# Side chain by side chain: a minibinder for a fruit fly DPF motif protein

The target is cysteine-rich DPF motif domain-containing protein 1 from Drosophila melanogaster.

Target sequence: MDPDDDLVLENEAEEIERLQLPEELKKPIDPEEEDERVARIEFNCSGCEMHEMVHYFGRKPPFALGVIYPEDNYVMRDPFQPPPPRWQSKPEYYIAMGTKCSICSKTVCKDPGCSFYYTASFCLPCGKEELKNWPPEAQARIRKQMSVSQGRQT

Starting sequence of the 87-residue minibinder: LKYLLKALKIFQRLLVQAIENDPPGSERARRKRRLLKRIRKLLRRFRRLIRRVERNGGEEDEEMEEEIEEIIEELRRFIRYYHENLQ

Structure prediction before any mutation:
Amino acid sequence: MDPDDDLVLENEAEEIERLQLPEELKKPIDPEEEDERVARIEFNCSGCEMHEMVHYFGRKPPFALGVIYPEDNYVMRDPFQPPPPRWQSKPEYYIAMGTKCSICSKTVCKDPGCSFYYTASFCLPCGKEELKNWPPEAQARIRKQMSVSQGRQT
Amino acid sequence: LKYLLKALKIFQRLLVQAIENDPPGSERARRKRRLLKRIRKLLRRFRRLIRRVERNGGEEDEEMEEEIEEIIEELRRFIRYYHENLQ
């Protein structure tokens, strides 16, 4: 039984680095492979204070086999677990963090308080303006969705 | 406080995405939804705590520090549960 299982987040990553297992236990580090795993793309949500470095921006992240987004997405590798085996690709290995608004191109995360989707992604200001042009049923659904996300705040 | 807020928000998004990729109505999806509800409650609890710290001029008293540690412990427990059971 391992009593110190509370080191899951950055602490777990730091713990592994600090222990510094012999290089032979890790696969030989190819500089290209190591560079690919470094998160170099800034993601700053304009709707909240989310700021994070992600690994990819586009429609088809190379580390998420079989995934093609309808629009460009900011995608990061899952920071909470080690990489899956190469023969397997699963959603838990990556996270689609956000996208650009289809009208103003501002970066927004996928939180319903920051953006929503109807045929394309919109930040809240642009989406509220476009909402007028949508069928009444779609308008009601989106307004209800926004109300639920805000009404739970005190 | 910023790091914990980011971790909560990122883990919440991971769960949302993972649920969308599971078969509808599956036991795995149901377990993830239950965990997602707990993470969302934890996130709301933490946001209230941030507002309390701001009202206190940015200073954390002992009660606030204890609550922060409780939130960190719960998040660690949820992440471990996810890795061991729901991945």

Every structure and binding outcome here is computed, and none comes from a measurement.

## Step 1: Gln87→Arg

In this binder, Gln87→Arg is predicted to leave binding about the same. The binder's last residue trades a hydrogen bond with target Gln81 for one with target Tyr93, and also rests against that tyrosine. The binder moves, and its His83 loses a hydrogen bond to the backbone of target Phe80, so gains and losses may cancel. The starting design remains the reference, the best design so far, on which the next variant is built.

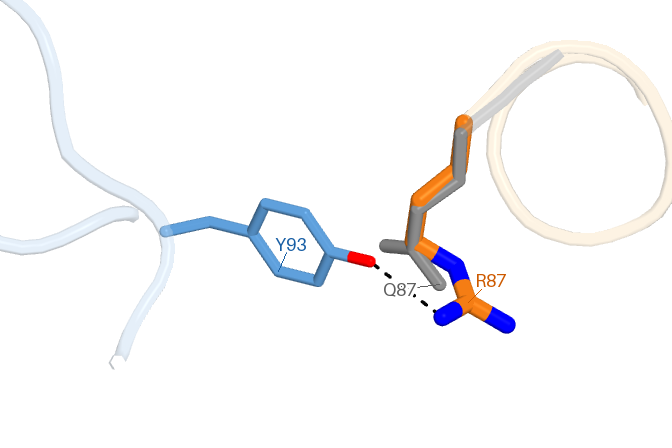
Gln87→Arg beside target Tyr93, with the old binder laid onto the new pose, the old side chain gray, the new one orange and the target residue blue. Only one of the repeated predictions is pictured each time, with dashes for its possible hydrogen bonds; only those that persist from model to model count as bonds in the text.

## Step 2: Gln17→Asn

Computationally, the binder carrying Gln17→Asn binds far better than the reference. From helix 1, either amide hydrogen-bonds to the backbone of target Tyr94 and Ala96, but asparagine is one carbon shorter. The binder resettles, gaining hydrogen bonds from its Arg13 to the target's Lys110 backbone and from its His83 to target Asp78. The benefit may come from this wider adjustment. Asn17 is carried forward.

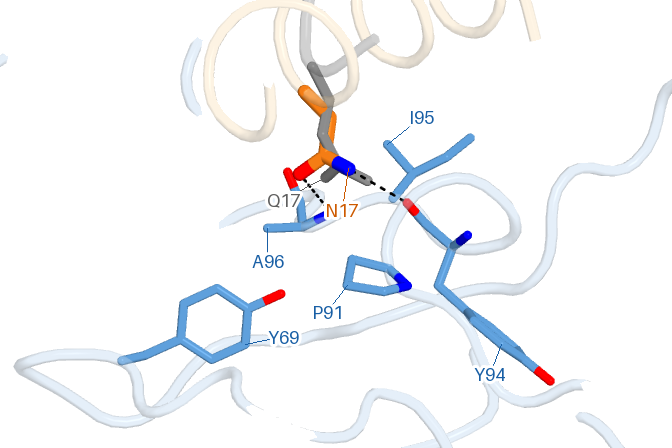
Gln17→Asn with target Tyr94, Ile95 and Ala96.

## Step 3: Lys9→Leu

The prediction for Lys9→Leu is greatly impaired binding to the target. Both side chains lie against target Met50, so the local contact does not explain the drop. The binder slips, however, and its Lys6, Arg13 and Gln87 lose hydrogen bonds to the target backbone, which may be the cost. The reference keeps Lys9.

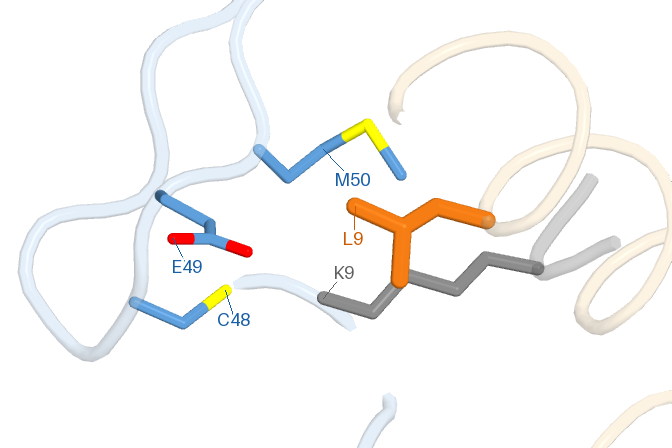
Lys9→Leu beside target Cys48, Glu49 and Met50.

## Step 4: Lys9→Leu/Arg13→Ile/Asn17→Gln

In the Lys9→Leu/Arg13→Ile/Asn17→Gln variant, modelled binding is slightly stronger than in the reference. Binder Arg13 touches target Ile95 and Lys110; isoleucine gives up the hydrogen bond to the latter's backbone but also reaches Met97, Cys109 and Asp111. Binder Leu9 meets target Glu49 and Met50, while Gln17 keeps the backbone hydrogen bonds that asparagine makes.

Leu9 and Gln17 each fare much worse in the earlier single comparisons, so a branched hydrophobic residue at 13 may be compensating, though no variant isolates it. All three substitutions enter the reference.

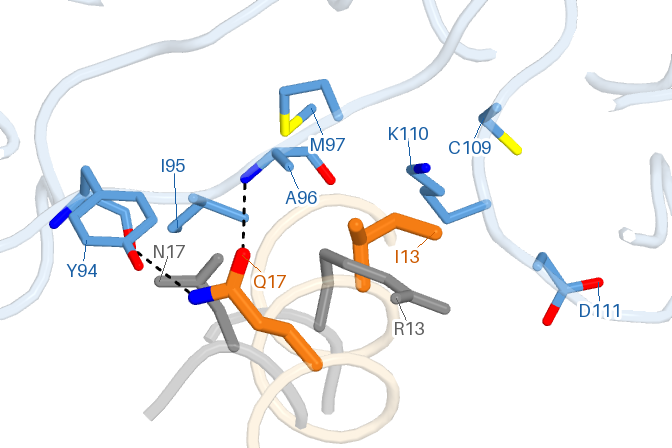
Arg13→Ile and Asn17→Gln with target Tyr94 to Met97 and Cys109 to Asp111.

## Step 5: Tyr3→Phe/Ala7→Ile/Ile13→Gln

In this binder, Tyr3→Phe/Ala7→Ile/Ile13→Gln reduces predicted binding. Binder Tyr3 and Ala7 only graze the target, whereas their replacements both lie against target Pro79 and Phe80 in a different docking arrangement. Binder Ile7 takes over target Ile95 and Met97, leaving Gln13 against target Pro112. Moving the hydrophobic bulk toward the start of helix 1 may encourage a poorer placement, but the three effects cannot be separated. None is kept.

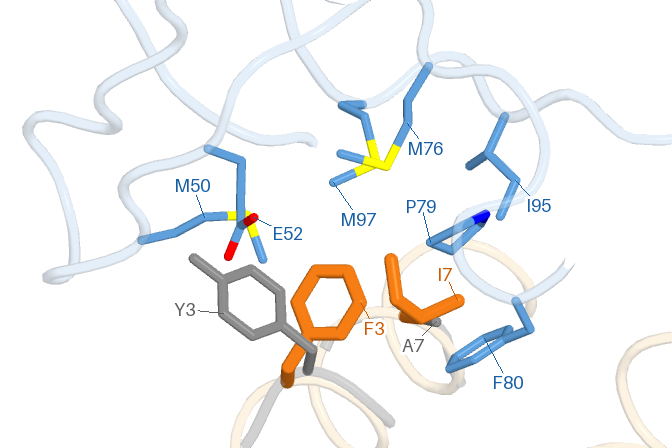
Tyr3→Phe and Ala7→Ile near target Met50, Pro79, Phe80 and Ile95, with the old binder laid onto the new pose.

## Step 6: Gln17→Val

Computationally, the binder carrying Gln17→Val binds less well than the reference. Valine touches target Ala96 and Lys110, but its side chain cannot hydrogen-bond to the backbone of Tyr94 and Ala96. Binder Ile13 also loses touch with target Ile95. This exposed stretch of target backbone seems to want a polar partner, which either amide supplies. Gln17 stays.

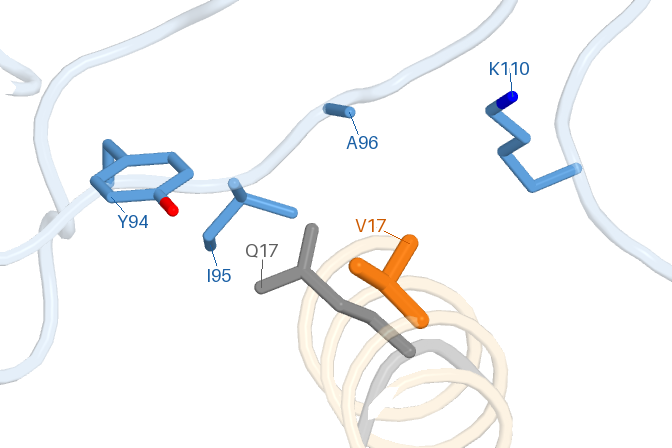
Gln17→Val with target Tyr94, Ile95, Ala96 and Lys110.

## Step 7: Arg76→Ile

For Arg76→Ile, the model gives improved binding to the target. The arginine, on binder helix 3, hydrogen-bonds to target Gln20, while isoleucine finds no lasting partner. The contacts do not explain the gain, though removing a long, charged side chain may let the binder settle more comfortably, and its position does change. Ile76 joins the reference.

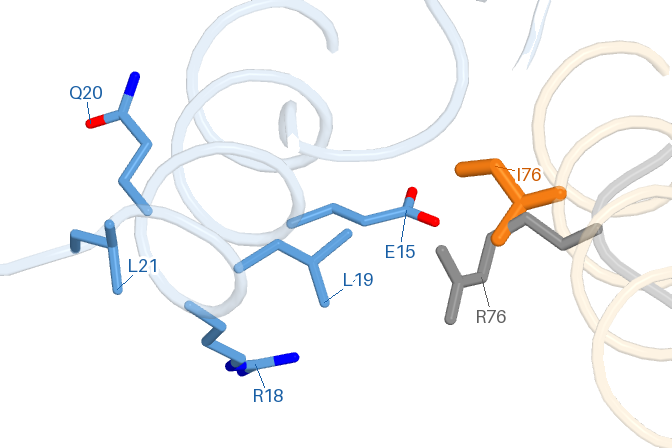
Arg76→Ile near target Glu15, Arg18 and Gln20.

## Step 8: Ile72→Gly

In the Ile72→Gly variant, predicted binding is about as strong as in the reference. Neither residue makes a consistent contact with the target from this spot on helix 3. Glycine generally makes helices less stable, but deleting this side chain removes little from the interface. The reference retains Ile72.

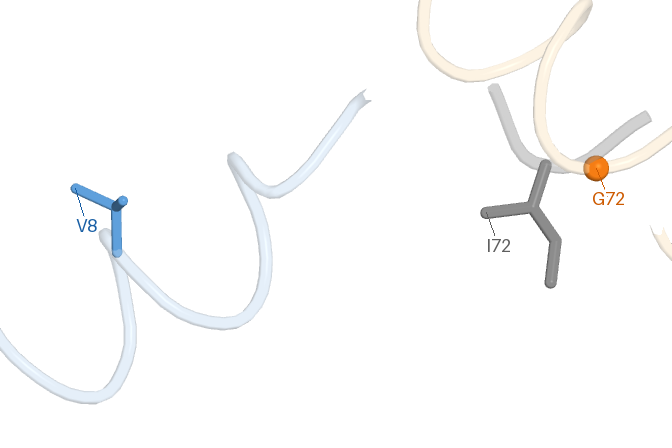
Ile72→Gly with target Val8.

## Step 9: Phe11→Met

In this binder, Phe11→Met is expected to reduce binding. Both residues reach from helix 1 to target Phe80, but a flexible methionine probably matches that ring less well than another aromatic ring does. Nearby, binder Ile10 loses contact with target Glu52 and Met97, and binder Ile13 with target Ile95. Phe11 is retained.

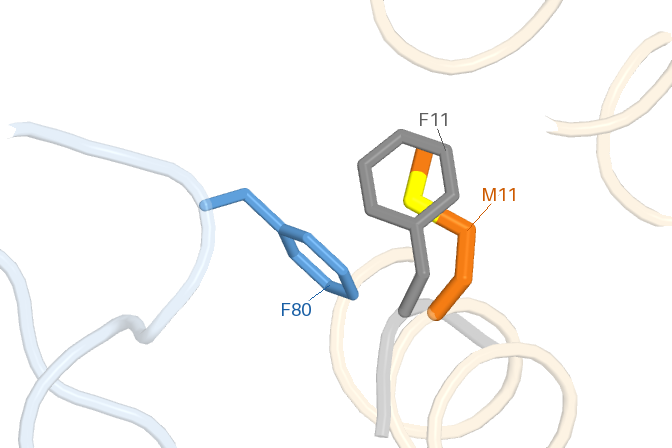
Phe11→Met beside target Phe80.

## Step 10: Lys6→Asn/Leu14→His/Arg47→Asn

Computationally, the binder carrying Lys6→Asn/Leu14→His/Arg47→Asn binds far worse than the reference. Beforehand, binder Lys6 and Arg47 form salt bridges with target Glu52 and Glu49, and Leu14 sits against target Phe80 and Ile95. The variant cannot be placed reliably on the target, so its contacts are unknown. Losing both charges and a hydrophobic side chain together may be too much, but no single substitution can be blamed. The reference is unchanged.

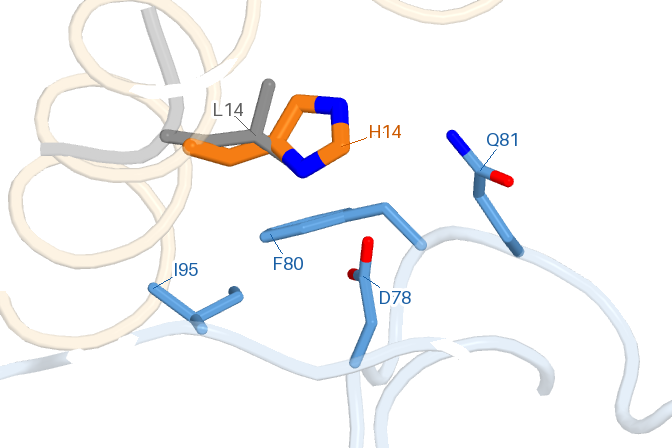
Leu14→His with target Asp78, Phe80, Gln81 and Ile95.

## Step 11: Gln12→Asn/Arg44→Gln/Arg47→Gln

The prediction for Gln12→Asn/Arg44→Gln/Arg47→Gln is essentially unaltered binding. Binder Asn12 hydrogen-bonds to target Asp111, which glutamine only brushes here. On helix 2, the previously unengaged position 44 reaches the backbone of target Gly151, and position 47 swaps its salt bridge with target Glu49 for a hydrogen bond. Neutral polar contacts appear to be an adequate exchange in this combination. None of the three is carried forward.

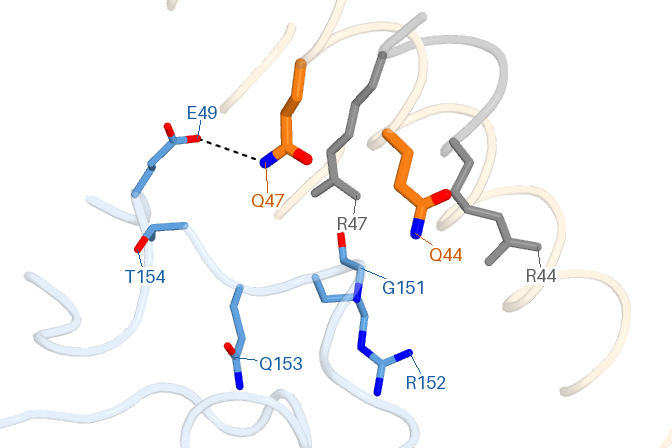
Arg44→Gln and Arg47→Gln with target Glu49 and Gly151 to Thr154.

## Step 12: Leu14→Ile

In the Leu14→Ile variant, modelled binding is weaker than in the reference. Both isomers touch target Phe80 and Ile95, but isoleucine branches closer to the backbone. Binder Ile10 loses contact with target Met97, and binder His83 no longer nestles against target Gln81. Shape seems to matter here even when size and hydrophobicity hardly change. Leu14 stays.

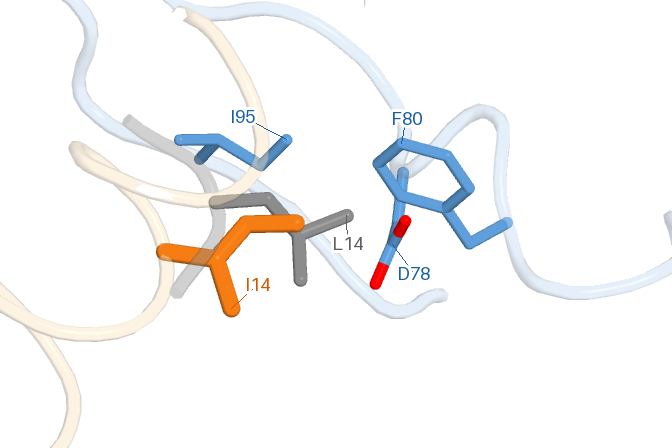
Leu14→Ile with target Asp78, Phe80 and Ile95.

## Step 13: Glu65→Lys

In this binder, Glu65→Lys makes no appreciable difference to predicted binding. Neither side chain holds on to the target from this position on helix 3, which probably explains why even a charge reversal has so little effect. The reference keeps Glu65.

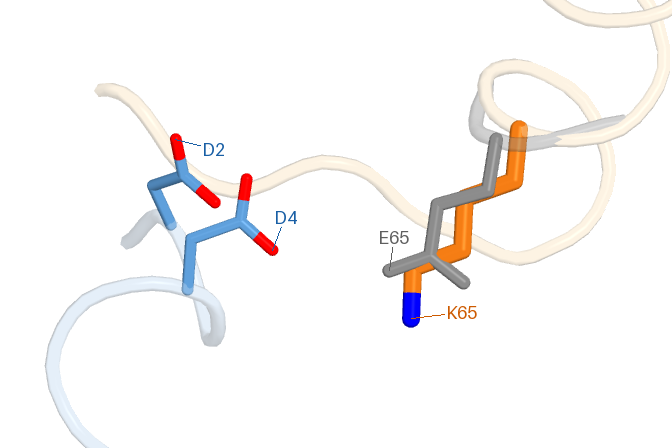
Glu65→Lys with target Asp2 and Asp4.

## Step 14: Arg44→Glu

Computationally, the binder carrying Arg44→Glu binds comparably to the reference. The arginine has no regular partner on the target, and glutamate only skims target Thr154, at the end of the chain. Together with step 11, this suggests that charge matters little at binder position 44. The substitution is not kept.

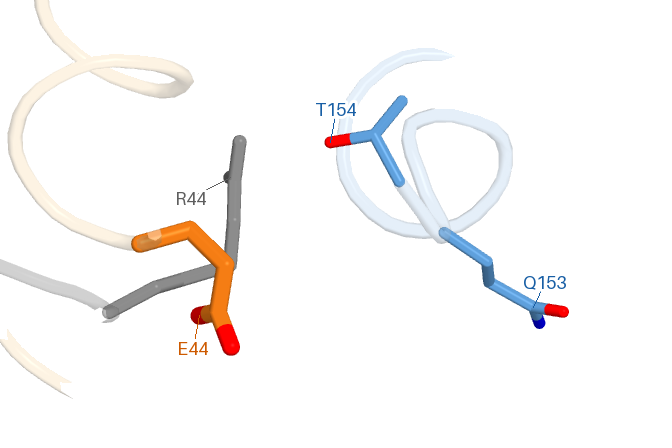
Arg44→Glu near target Gln153 and Thr154.

## Step 15: Lys6→Gln

For Lys6→Gln, the model gives slightly improved binding to the target. This helix 1 residue gives up its salt bridge with target Glu52, hydrogen-bonds instead to the backbone of target Glu49 and His51, and lies against Met50 and His51. An amide can both donate and accept hydrogen bonds, which may suit this stretch of backbone a little better than lysine does. Gln6 becomes part of the reference.

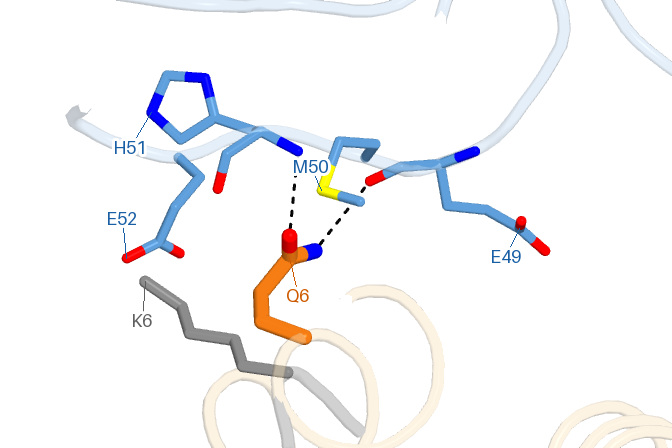
Lys6→Gln with target Glu49, Met50, His51 and Glu52.

## Step 16: Leu9→His

In the Leu9→His variant, the predicted hold on the target is weaker than in the reference. Histidine keeps leucine's contacts with target Glu49 and Met50, adds Cys48 and hydrogen-bonds to Glu49. However, binder Gln6 loses its hydrogen bond to the Glu49 backbone, and binder Ile10 parts from Met50. The new contacts may come at the expense of more useful neighboring ones. Leu9 remains.

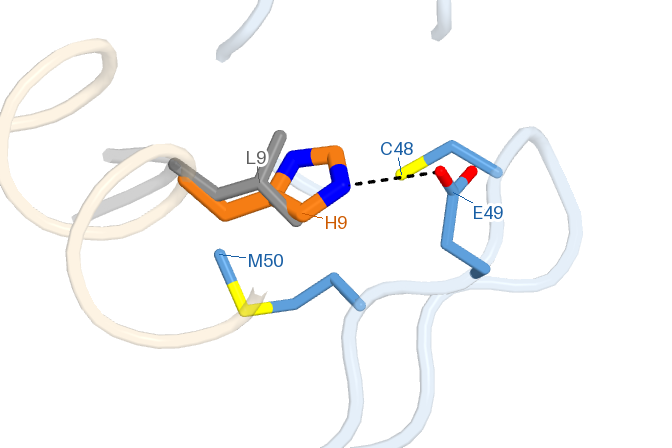
Leu9→His beside target Cys48, Glu49 and Met50.

## Step 17: Leu14→Lys

In this binder, Leu14→Lys leaves computed binding about where it is. Lysine loses leucine's contact with target Phe80 but still touches Ile95, and it forms a salt bridge with target Asp78. Its long, unbranched chain may replace part of leucine's hydrophobic surface while the charge makes up the rest, something isoleucine cannot offer. The reference keeps Leu14.

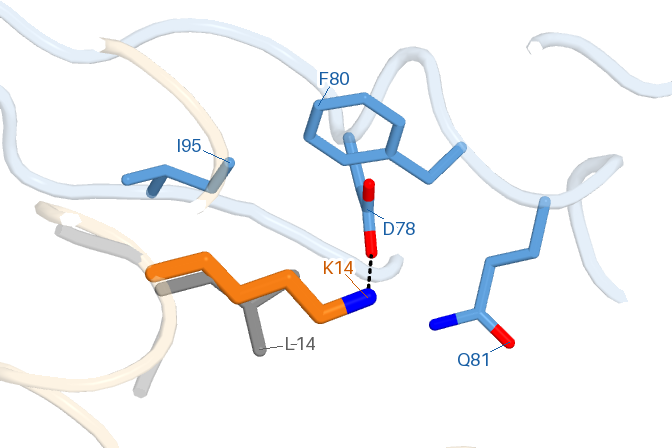
Leu14→Lys with target Asp78, Phe80, Gln81 and Ile95.

## Step 18: Gln12→Tyr

Computationally, the binder carrying Gln12→Tyr binds on a par with the reference. Binder Gln12 by now hydrogen-bonds to target Asp111. Tyrosine instead lies against target Asp111 and Pro112 and hydrogen-bonds to Arg152. The binder moves and its Arg40 loses a salt bridge with Asp111, possibly offsetting the added contact. Tyrosine is not carried forward.

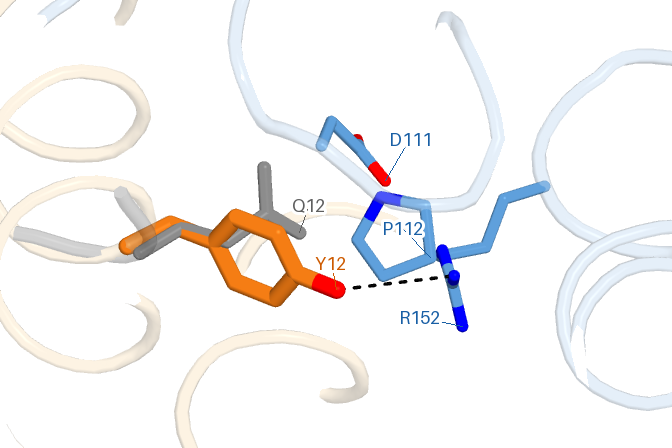
Gln12→Tyr with target Asp111, Pro112 and Arg152.

## Step 19: Gln12→Lys

The prediction for Gln12→Lys is little change in binding to the target. A salt bridge replaces the hydrogen bond with target Asp111, while binder His83 loses its hydrogen bond to target Gln81. As with asparagine and tyrosine, a different way of meeting Asp111 brings no apparent net advantage. Gln12 stays.

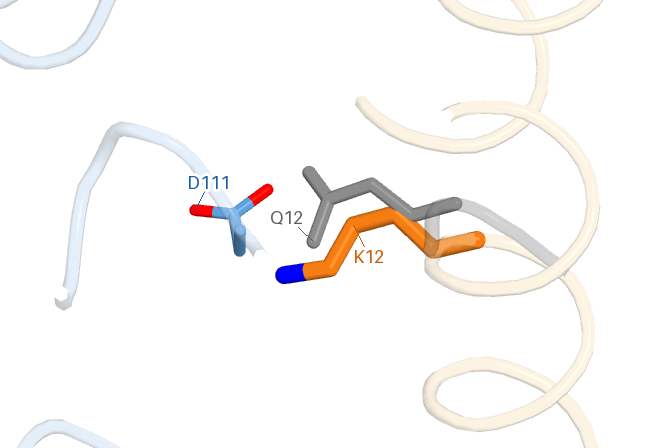
Gln12→Lys beside target Asp111.

## The best design and what this target wants

The best design is the reference from step 15, which is predicted to bind far better than the start, with a confidently modelled interface. It differs from the start by Lys6→Gln/Lys9→Leu/Arg13→Ile/Arg76→Ile.

Final sequence: LKYLLQALLIFQILLVQAIENDPPGSERARRKRRLLKRIRKLLRRFRRLIRRVERNGGEEDEEMEEEIEEIIEELIRFIRYYHENLQ

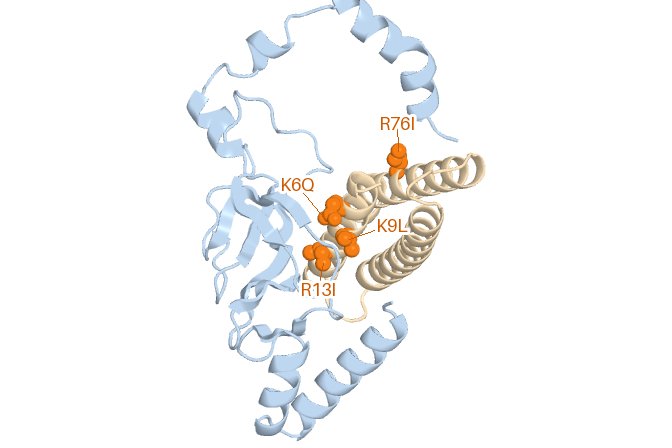
The whole final complex, with the target pale blue, the binder pale orange and the side chains that differ from the start shown as orange spheres.

The predictions favor a hydrophobic face on binder helix 1 that covers target Met50, Phe80, Ile95 and Met97. Binder Ile10, never varied here, lies at its center, with an aromatic Phe11 and a branched Ile13 alongside. Position 14 takes leucine, or a lysine that reaches target Asp78. Position 9 depends on context: leucine beats histidine in the final setting, yet does far worse than lysine when Arg13 and Asn17 are present.

At either end of this face, the predictions favor amides that hydrogen-bond to the target backbone, with Gln6 meeting target Glu49 and His51, and Gln17 or Asn17 meeting target Tyr94 and Ala96. Asparagine wins the only direct comparison at 17 and is untested beside Ile13. Binder Ile79, His83 and Gln87 add contacts around target Phe80 and Gln81. Binder Arg40 and Arg47 pair with target Asp111 and Glu49, although each salt bridge is missing from a variant that fares about as well.

Binder positions 12, 44, 65, 72 and 87 tolerate the substitutions tried without benefiting. The predictions argue against methionine at 11, isoleucine at 14, valine at 17 and arginine at 76, and against new contacts that displace those already made by helix 1.